Researcher: A lone tryptophan sits in a helical part of the site on our target, a TNase-like domain-containing protein from Actinomycetota. How does the nanobody meet it?

The target sequence is MMRCRALRALAPVALLLIAGGCGTDAGSPADTTTSTRDHHAANAVVERVVDGDTIVARIGGRSETVRLIGVDAPESVAPTRPVQCYGKEASLYLADMLPAGTEISLMRDVEARDVYDRLLGYVVRTSDGLFVNLELVAAGYAAVLNYPPNDHYADVLDRAQAEAVVSGLGLWSACGGPDVPLD

The starting nanobody is DVQLVESGGGSVQAGGSLRLSCAASGKTFSIYQVGWFRQAPGKEREGVAAGTWDKDTFYYADSVKGRFTVSLDNAENTVYLQMNSLKPEDTALYYCAAFQNLRHEDGQRIPLDYWGQGTQVTVSS

A model of the two together, with the target as the first chain:
Amino acid sequence: MMRCRALRALAPVALLLIAGGCGTDAGSPADTTTSTRDHHAANAVVERVVDGDTIVARIGGRSETVRLIGVDAPESVAPTRPVQCYGKEASLYLADMLPAGTEISLMRDVEARDVYDRLLGYVVRTSDGLFVNLELVAAGYAAVLNYPPNDHYADVLDRAQAEAVVSGLGLWSACGGPDVPLD
Amino acid sequence: DVQLVESGGGSVQAGGSLRLSCAASGKTFSIYQVGWFRQAPGKEREGVAAGTWDKDTFYYADSVKGRFTVSLDNAENTVYLQMNSLKPEDTALYYCAAFQNLRHEDGQRIPLDYWGQGTQVTVSS
Repeated sequence: MMRCRALRALAPVALLLIAGGCGTDAGSPADTTTSTRDHHAANAVVERVVDGDTIVARIGGRSETVRLIGVDAPESVAPTRPVQCYGKEASLYLADMLPAGTEISLMRDVEARDVYDRLLGYVVRTSDGLFVNLELVAAGYAAVLNYPPNDHYADVLDRAQAEAVVSGLGLWSACGGPDVPLD
Repeated sequence: DVQLVESGGGSVQAGGSLRLSCAASGKTFSIYQVGWFRQAPGKEREGVAAGTWDKDTFYYADSVKGRFTVSLDNAENTVYLQMNSLKPEDTALYYCAAFQNLRHEDGQRIPLDYWGQGTQVTVSS
């Protein structure tokens, strides 16, 4: 197992230490785009997906509604606004990533709950380290919603949106942008 | 809010250049990202370039990479799209868009996105 740590190539091998040895081999394309293998243990189990940016998860025997930080999926169920283009697609994509029983690591930012008493969280699927919030943006199923102080991953989400826009992914090609009413 | 006004469209021969401008006014401090989009007749609007308002880093669609360049003038709250080596396929109505980073926490949300009215670019062969 080769580690990024400099080998014990002793003596006059300052160039080996400078070479660092592990920059290019660490980056599998799949692991670097949408995955965060961040070592958090599972602390919740998915019960269901509510819509493209909201799930219900069981935490310590209690069901909690979790709103995904940093993302705004098109509306797929509407008490408060019309159903939007790509809303069903976003909901189905999230449900495919997080079927009931999926073990996740739920991580908070500065504020743990919104005014509706939902948990605010970043979701990592523990089986493969998939960073779900980022995947939704990167694949074009949600727009970025940056809402301070919960902005720890804002820079990576912003880049993912810009790349999804110019690659025509998801809502960016199918709808021409966010907040488009469904015909 | 934010108001966006595009200008600089027109007709040009293939191989020519145009520079589009997008002047932002109003509460421009709320702008987080900006982008240029285009819509050809009978097609969906597509992203051409996008990036973060305060960072001079922009991403481009493959079809325009190397030919189009975005620049910002922060003092004038204006985004530019320099379009070189224009092709007939670039014919479209061009929009600028601004995306804000704040939402109200209740049902009175501020729109996520603002769009200009568009400026026509026509490239003749």

Modeller: Nanobody F37 and F99 pack against that tryptophan, W172. CDR2 lies along the target helix from D155 to V166, while CDR3 reaches loops carrying L145 and the acidic D72 and D179. Numbering is sequential along each chain. All structures, and all verdicts on binding, are computed rather than measured. Each mutant is compared with the baseline, the best design so far.

Researcher: Take Y59R in CDR2. The tyrosine hydrogen-bonds to target R159 and packs against it, A162, E163 and V166.

Modeller: The mutant is predicted to bind more weakly, so Y59 stays. The arginine forms a salt bridge with target E163 but puts positive charge beside R159, and that repulsion may outweigh the gain. Nanobody R103 also loses its contacts with D72 and L145.

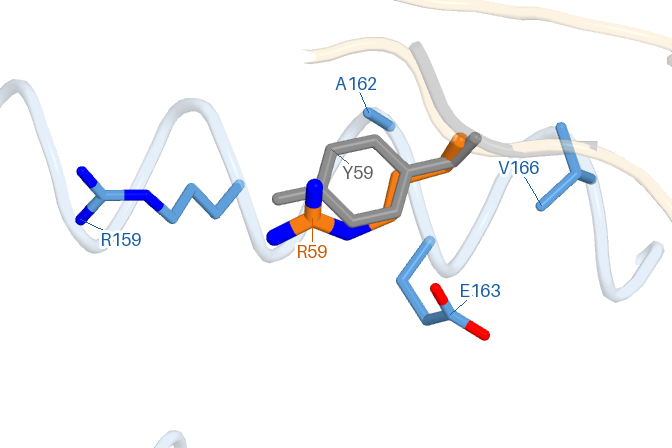
Y59R beside target R159, A162, E163 and V166, with the old side chain gray, the new one orange and the target's residues blue. Throughout, dashed lines are the polar contacts of just the one model drawn; the text counts only contacts that most of the models share.

Researcher: What about N101A, R109P and P111R in CDR3? N101 rests on target N146, R109 pairs with D179 but lies near R81, and P111 has no steady partner.

Modeller: Predicted binding is tighter, and this becomes the baseline. R111 forms salt bridges with target D72 and D179 and packs on A143 and P178. P109 lies against L145 and Y147, while A101 only grazes the target. Nanobody R103 gives up D72, but Y32, D106 and Q108 gain hydrogen bonds. Positive charge is probably better placed now, although no single change can take the credit.

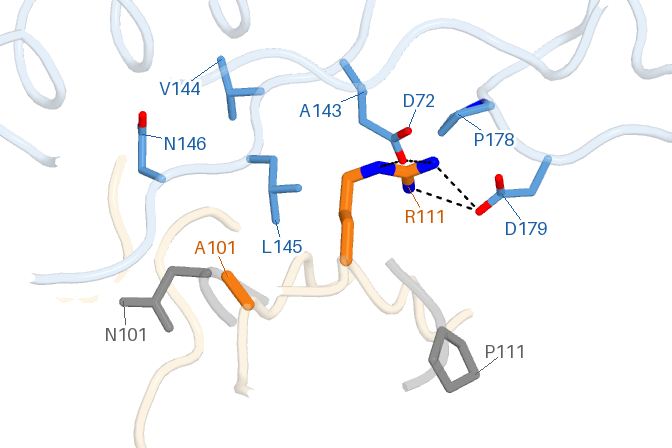
P111R and N101A near target D72, L145, N146 and D179, with the old binder laid onto the new pose.

Researcher: And Y59L? In this baseline the ring lies against target R159, A162 and E163.

Modeller: Binding is predicted to be about the same, so the baseline stands. Leucine covers target A162, E163 and V166, suggesting that an uncharged, hydrophobic side chain is enough here.

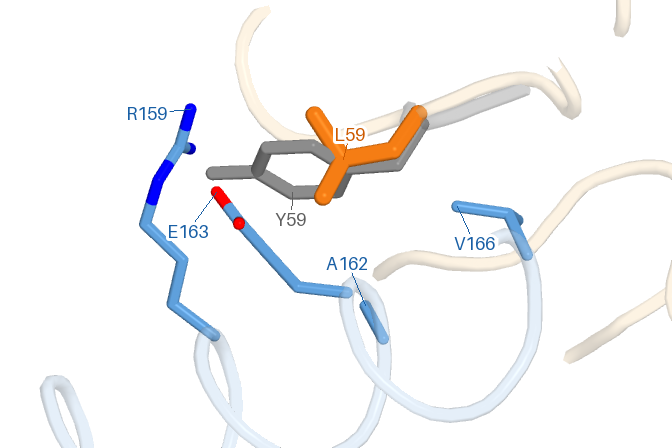
Y59L beside target R159, A162, E163 and V166.

Researcher: Suppose we combine Y59F with F99E and Q108Y in CDR3. Y59 sits on that helix, F99 touches target W172, and Q108 hydrogen-bonds to D114 while packing along D114, V115 and Y116.

Modeller: The prediction hardly moves, and none is kept. F59 preserves the helix packing and adds target V166. E99 trades W172 for a hydrogen bond to Q161, which nanobody Q33 lets go of. Y108 retains V115 and Y116 but loses D114. Gains and losses may cancel.

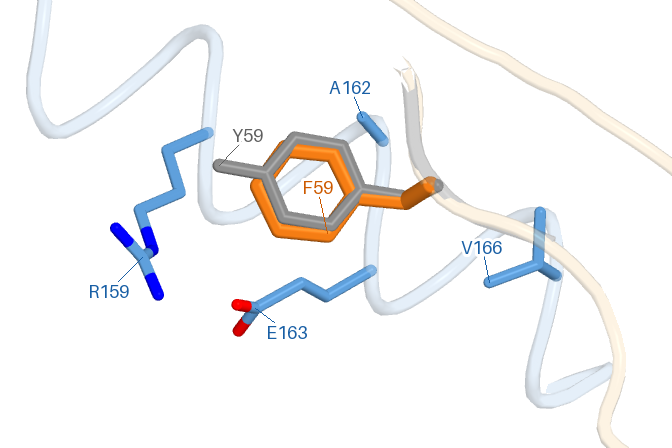
Y59F beside target R159, A162, E163 and V166.

Researcher: In CDR1, Q33 hydrogen-bonds to target Q161 and the backbone of D158, and packs on Q161 and A162. What does Q33I do?

Modeller: It is predicted to bind about as well and is set aside. Isoleucine rests against target D158 without those hydrogen bonds, so they appear to be replaceable.

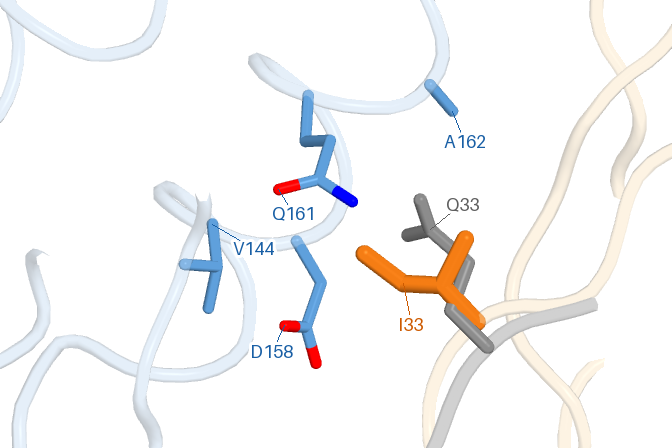
Q33I among target V144, D158, Q161 and A162.

Researcher: K55 in CDR2 makes a salt bridge with target D155. How does K55V fare?

Modeller: Predicted binding is essentially unchanged, and the lysine remains. Valine finds no lasting contact. The bridge may be worth little, as is common when water competes for both charges.

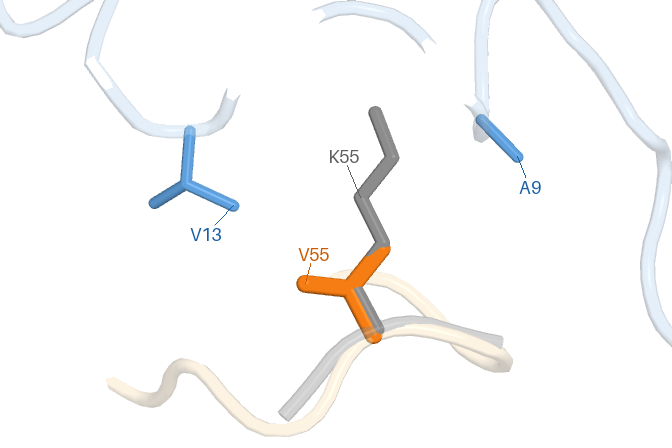
K55V with target A9 and V13, the old binder laid onto the new pose.

Researcher: Consider G51H, R103T and R111E. G51 in CDR2 just brushes target A162, R103 lies on Y147, and R111 pairs with D72 and D179.

Modeller: This mutant is predicted to bind far more weakly and is dropped. It has no reliable pose, so its contacts cannot be read. Glutamate between the target's aspartates would plausibly be repelled, but histidine could also crowd the space glycine leaves, and the effects cannot be separated.

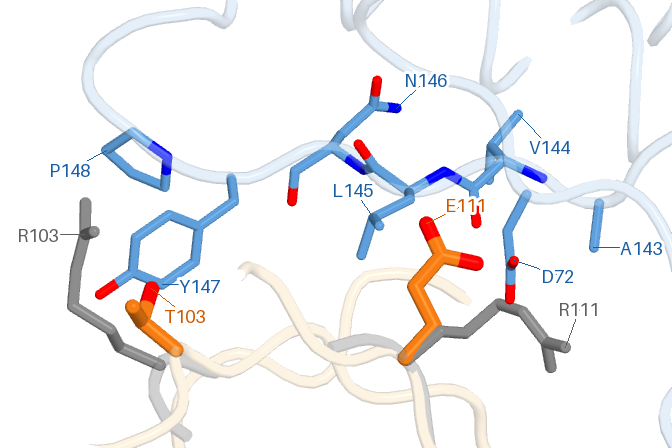
R111E and R103T near target D72, L145 and Y147, with the mutant laid onto the baseline's pose.

Researcher: What of Y32S in CDR1, with R103G and D113I in CDR3? Y32 packs on target V144 and hydrogen-bonds to its backbone, R103 touches Y147, and D113 sits near the like-charged D179.

Modeller: Together they leave predicted binding about level, so the baseline holds. S32 and G103 have no steady partners, while I113 packs on target P178. That packing and the removal of a repulsion may offset the losses.

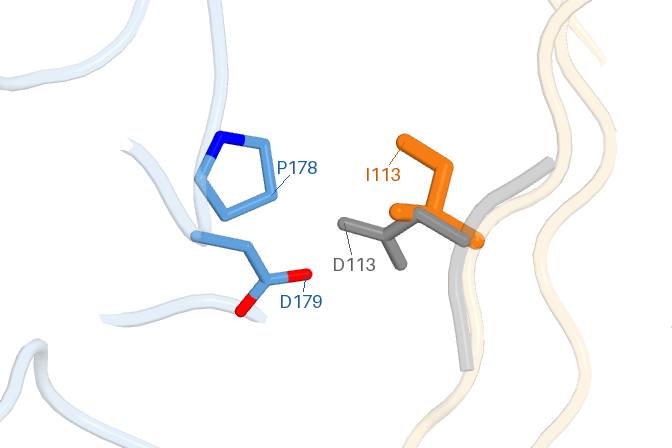
D113I beside target P178 and D179.

Researcher: K55T also replaces the lysine paired with target D155. What happens?

Modeller: No real difference in binding is predicted, and it is not adopted. Like valine, threonine makes no steady contact. In both mutants nanobody R103 gains a hydrogen bond to the backbone of target P148, so either the bridge matters little or its loss is compensated.

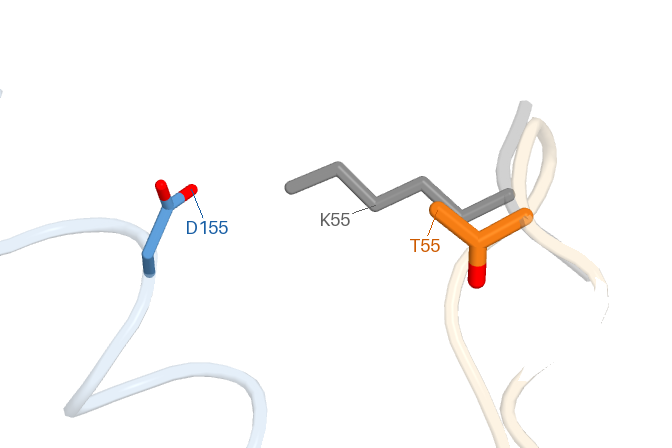
K55T beside target D155.

Researcher: And Q33F, replacing the glutamine that contacts target D158, Q161 and A162?

Modeller: The mutant is predicted to bind more tightly and becomes the baseline. F33 packs on target V165. Nanobody F99 gains packing on Q161 and P178, and Y32 on N146, although P109 loses L145. Since isoleucine made no difference, hydrophobicity alone seems insufficient. The larger ring probably helps by reaching V165, which nanobody F37 also covers.

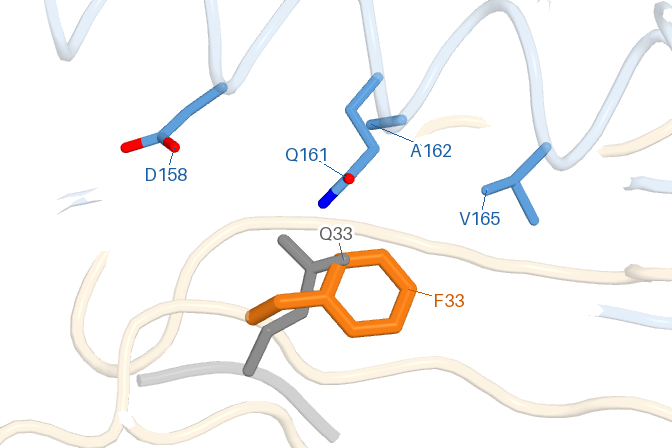
Q33F among target D158, Q161, A162 and V165.

Researcher: D56 in CDR2 has no regular partner on the target. Does D56N matter?

Modeller: Predicted binding stays much as it is, so D56 is retained. Asparagine finds no partner either, and the charge here seems unimportant.

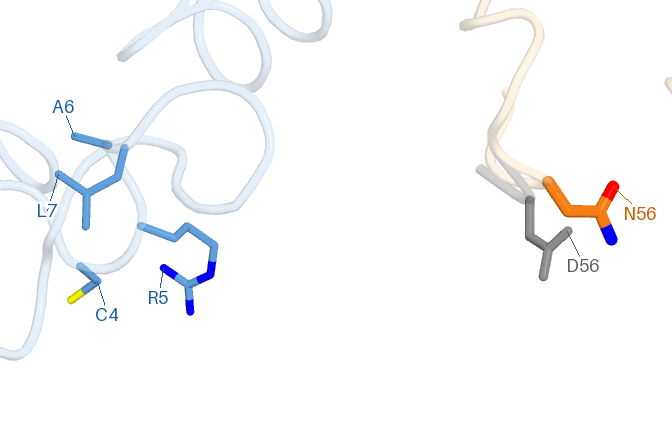
D56N with target C4, R5, A6 and L7.

Researcher: How about W53V, D56G and D106G? W53 and D56 in CDR2 make no steady contact, while D106 in CDR3 hydrogen-bonds to target Y116.

Modeller: The mutant is expected to bind comparably, and is left behind. V53 and G56 stay clear of the target, and G106 only skims V115. Nanobody F33 shifts from V165 to A162, so its ring may have some freedom along the helix.

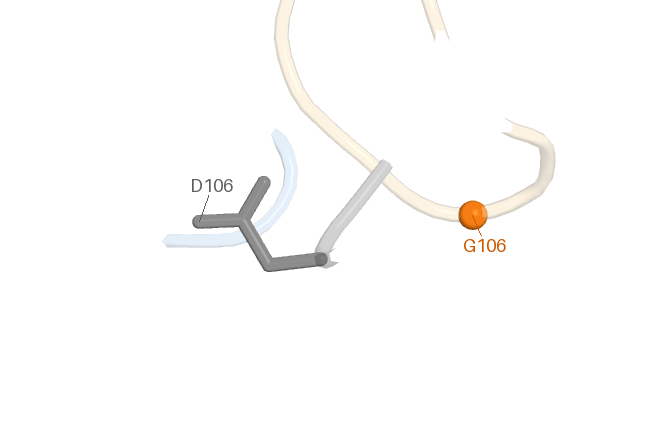
D106G, with the old binder laid onto the new pose and no target residue close enough to draw.

Researcher: What if D106I alone replaces the aspartate bonded to target Y116?

Modeller: Predicted binding is again similar, leaving the baseline in place. Isoleucine scarcely reaches target V115, and nanobody R103 loses a hydrogen bond to Y147. Neither that bond nor the one to Y116 looks essential.

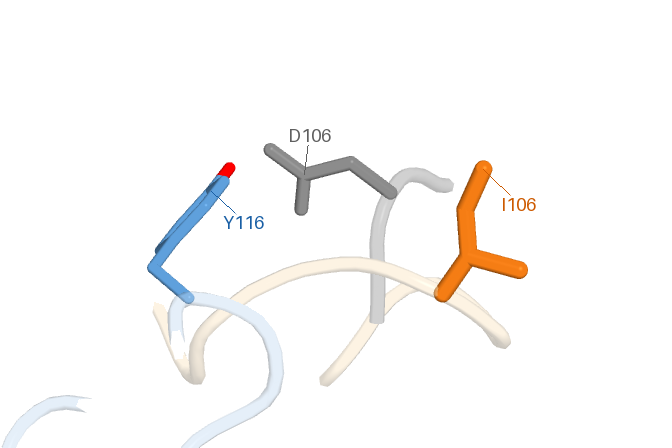
D106I beside target Y116.

Researcher: Take D56G, R103K and D113S. D56 has no partner, R103 hydrogen-bonds to and packs on target Y147, and D113 lies against D179.

Modeller: They bring no appreciable shift in predicted binding and are not carried forward. G56 remains out of contact, K103 keeps the packing on target Y147, and S113 replaces repulsion with a hydrogen bond to D179. That looks helpful, but the lost bond to Y147 may balance it.

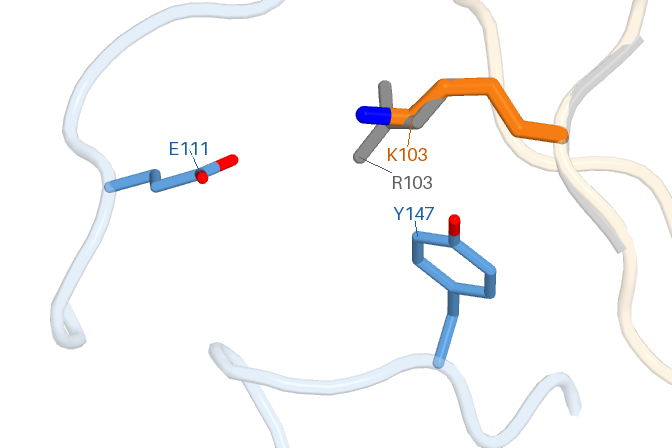
R103K beside target E111 and Y147.

Researcher: And D106F, putting a ring where aspartate bonds to target Y116?

Modeller: It is predicted to bind about as tightly as the baseline, which stays. Phenylalanine merely grazes target V115, as glycine and isoleucine do. This position seems to offer little surface to bury.

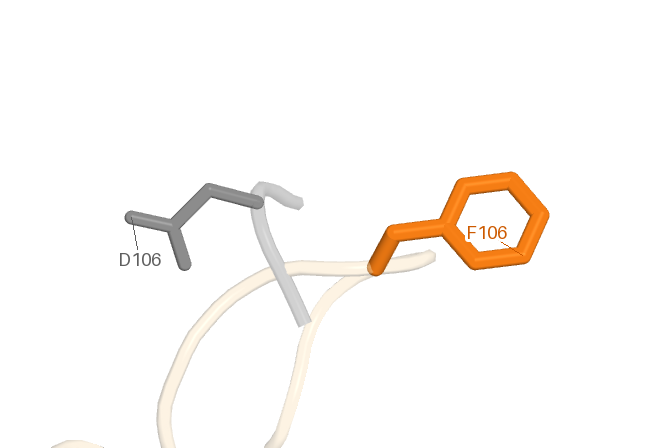
D106F, with the old binder laid onto the new pose and no target residue near enough to show.

Researcher: What about D54S, K55T and Q108E? D54 in CDR2 has no steady contact, K55 pairs with target D155, and Q108 hydrogen-bonds to D114 and packs along that loop.

Modeller: Predicted binding holds roughly steady, and none is taken up. S54 and T55 lack partners. E108 keeps the packing on target D114, V115 and Y116 but brings like charge near D114. The contacts do not explain why that is tolerated.

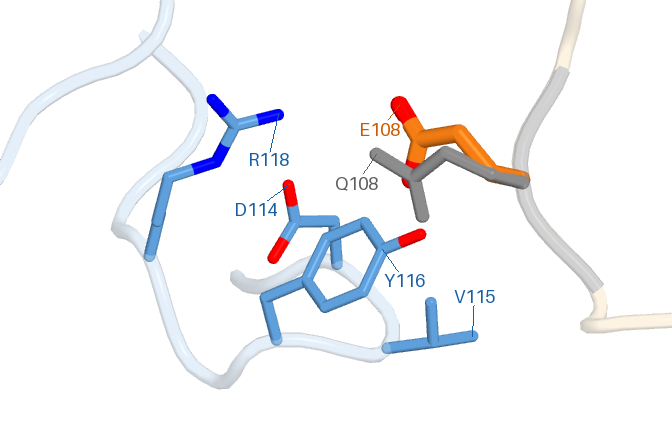
Q108E beside target D114, V115, Y116 and R118.

Researcher: Which design comes out best overall?

Modeller: The one carrying Q33F, N101A, R109P and P111R. It is predicted to bind far more tightly than the start, with a confidently modelled interface.

Its sequence is DVQLVESGGGSVQAGGSLRLSCAASGKTFSIYFVGWFRQAPGKEREGVAAGTWDKDTFYYADSVKGRFTVSLDNAENTVYLQMNSLKPEDTALYYCAAFQALRHEDGQPIRLDYWGQGTQVTVSS

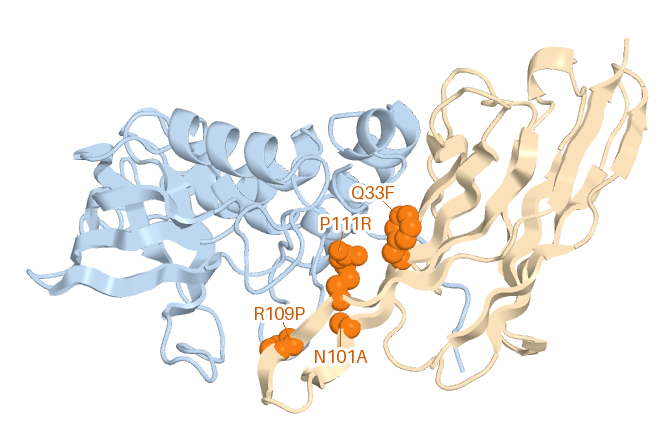
The final complex, with the target pale blue, the nanobody pale orange and the side chains that differ from the start as orange spheres.

Researcher: So what does this target want from a binder?

Modeller: The predictions favor hydrophobic cover over target A162, V165, V166 and W172, supplied by nanobody F33, F37, A50, Y59 and F99. Position 33 does best with an aromatic ring, while 59 accepts tyrosine, phenylalanine or leucine. They also favor arginine at 111, between target D72 and D179, with alanine at 101 and proline at 109 against Y147, though these three are supported only as a set. Nanobody positions 55, 56 and 106 are tolerant and offer no predicted gain. Avoid arginine at 59, beside target R159, and be wary of acid at 111 or bulk at 51, which appear together in the mutant with much weaker predicted binding.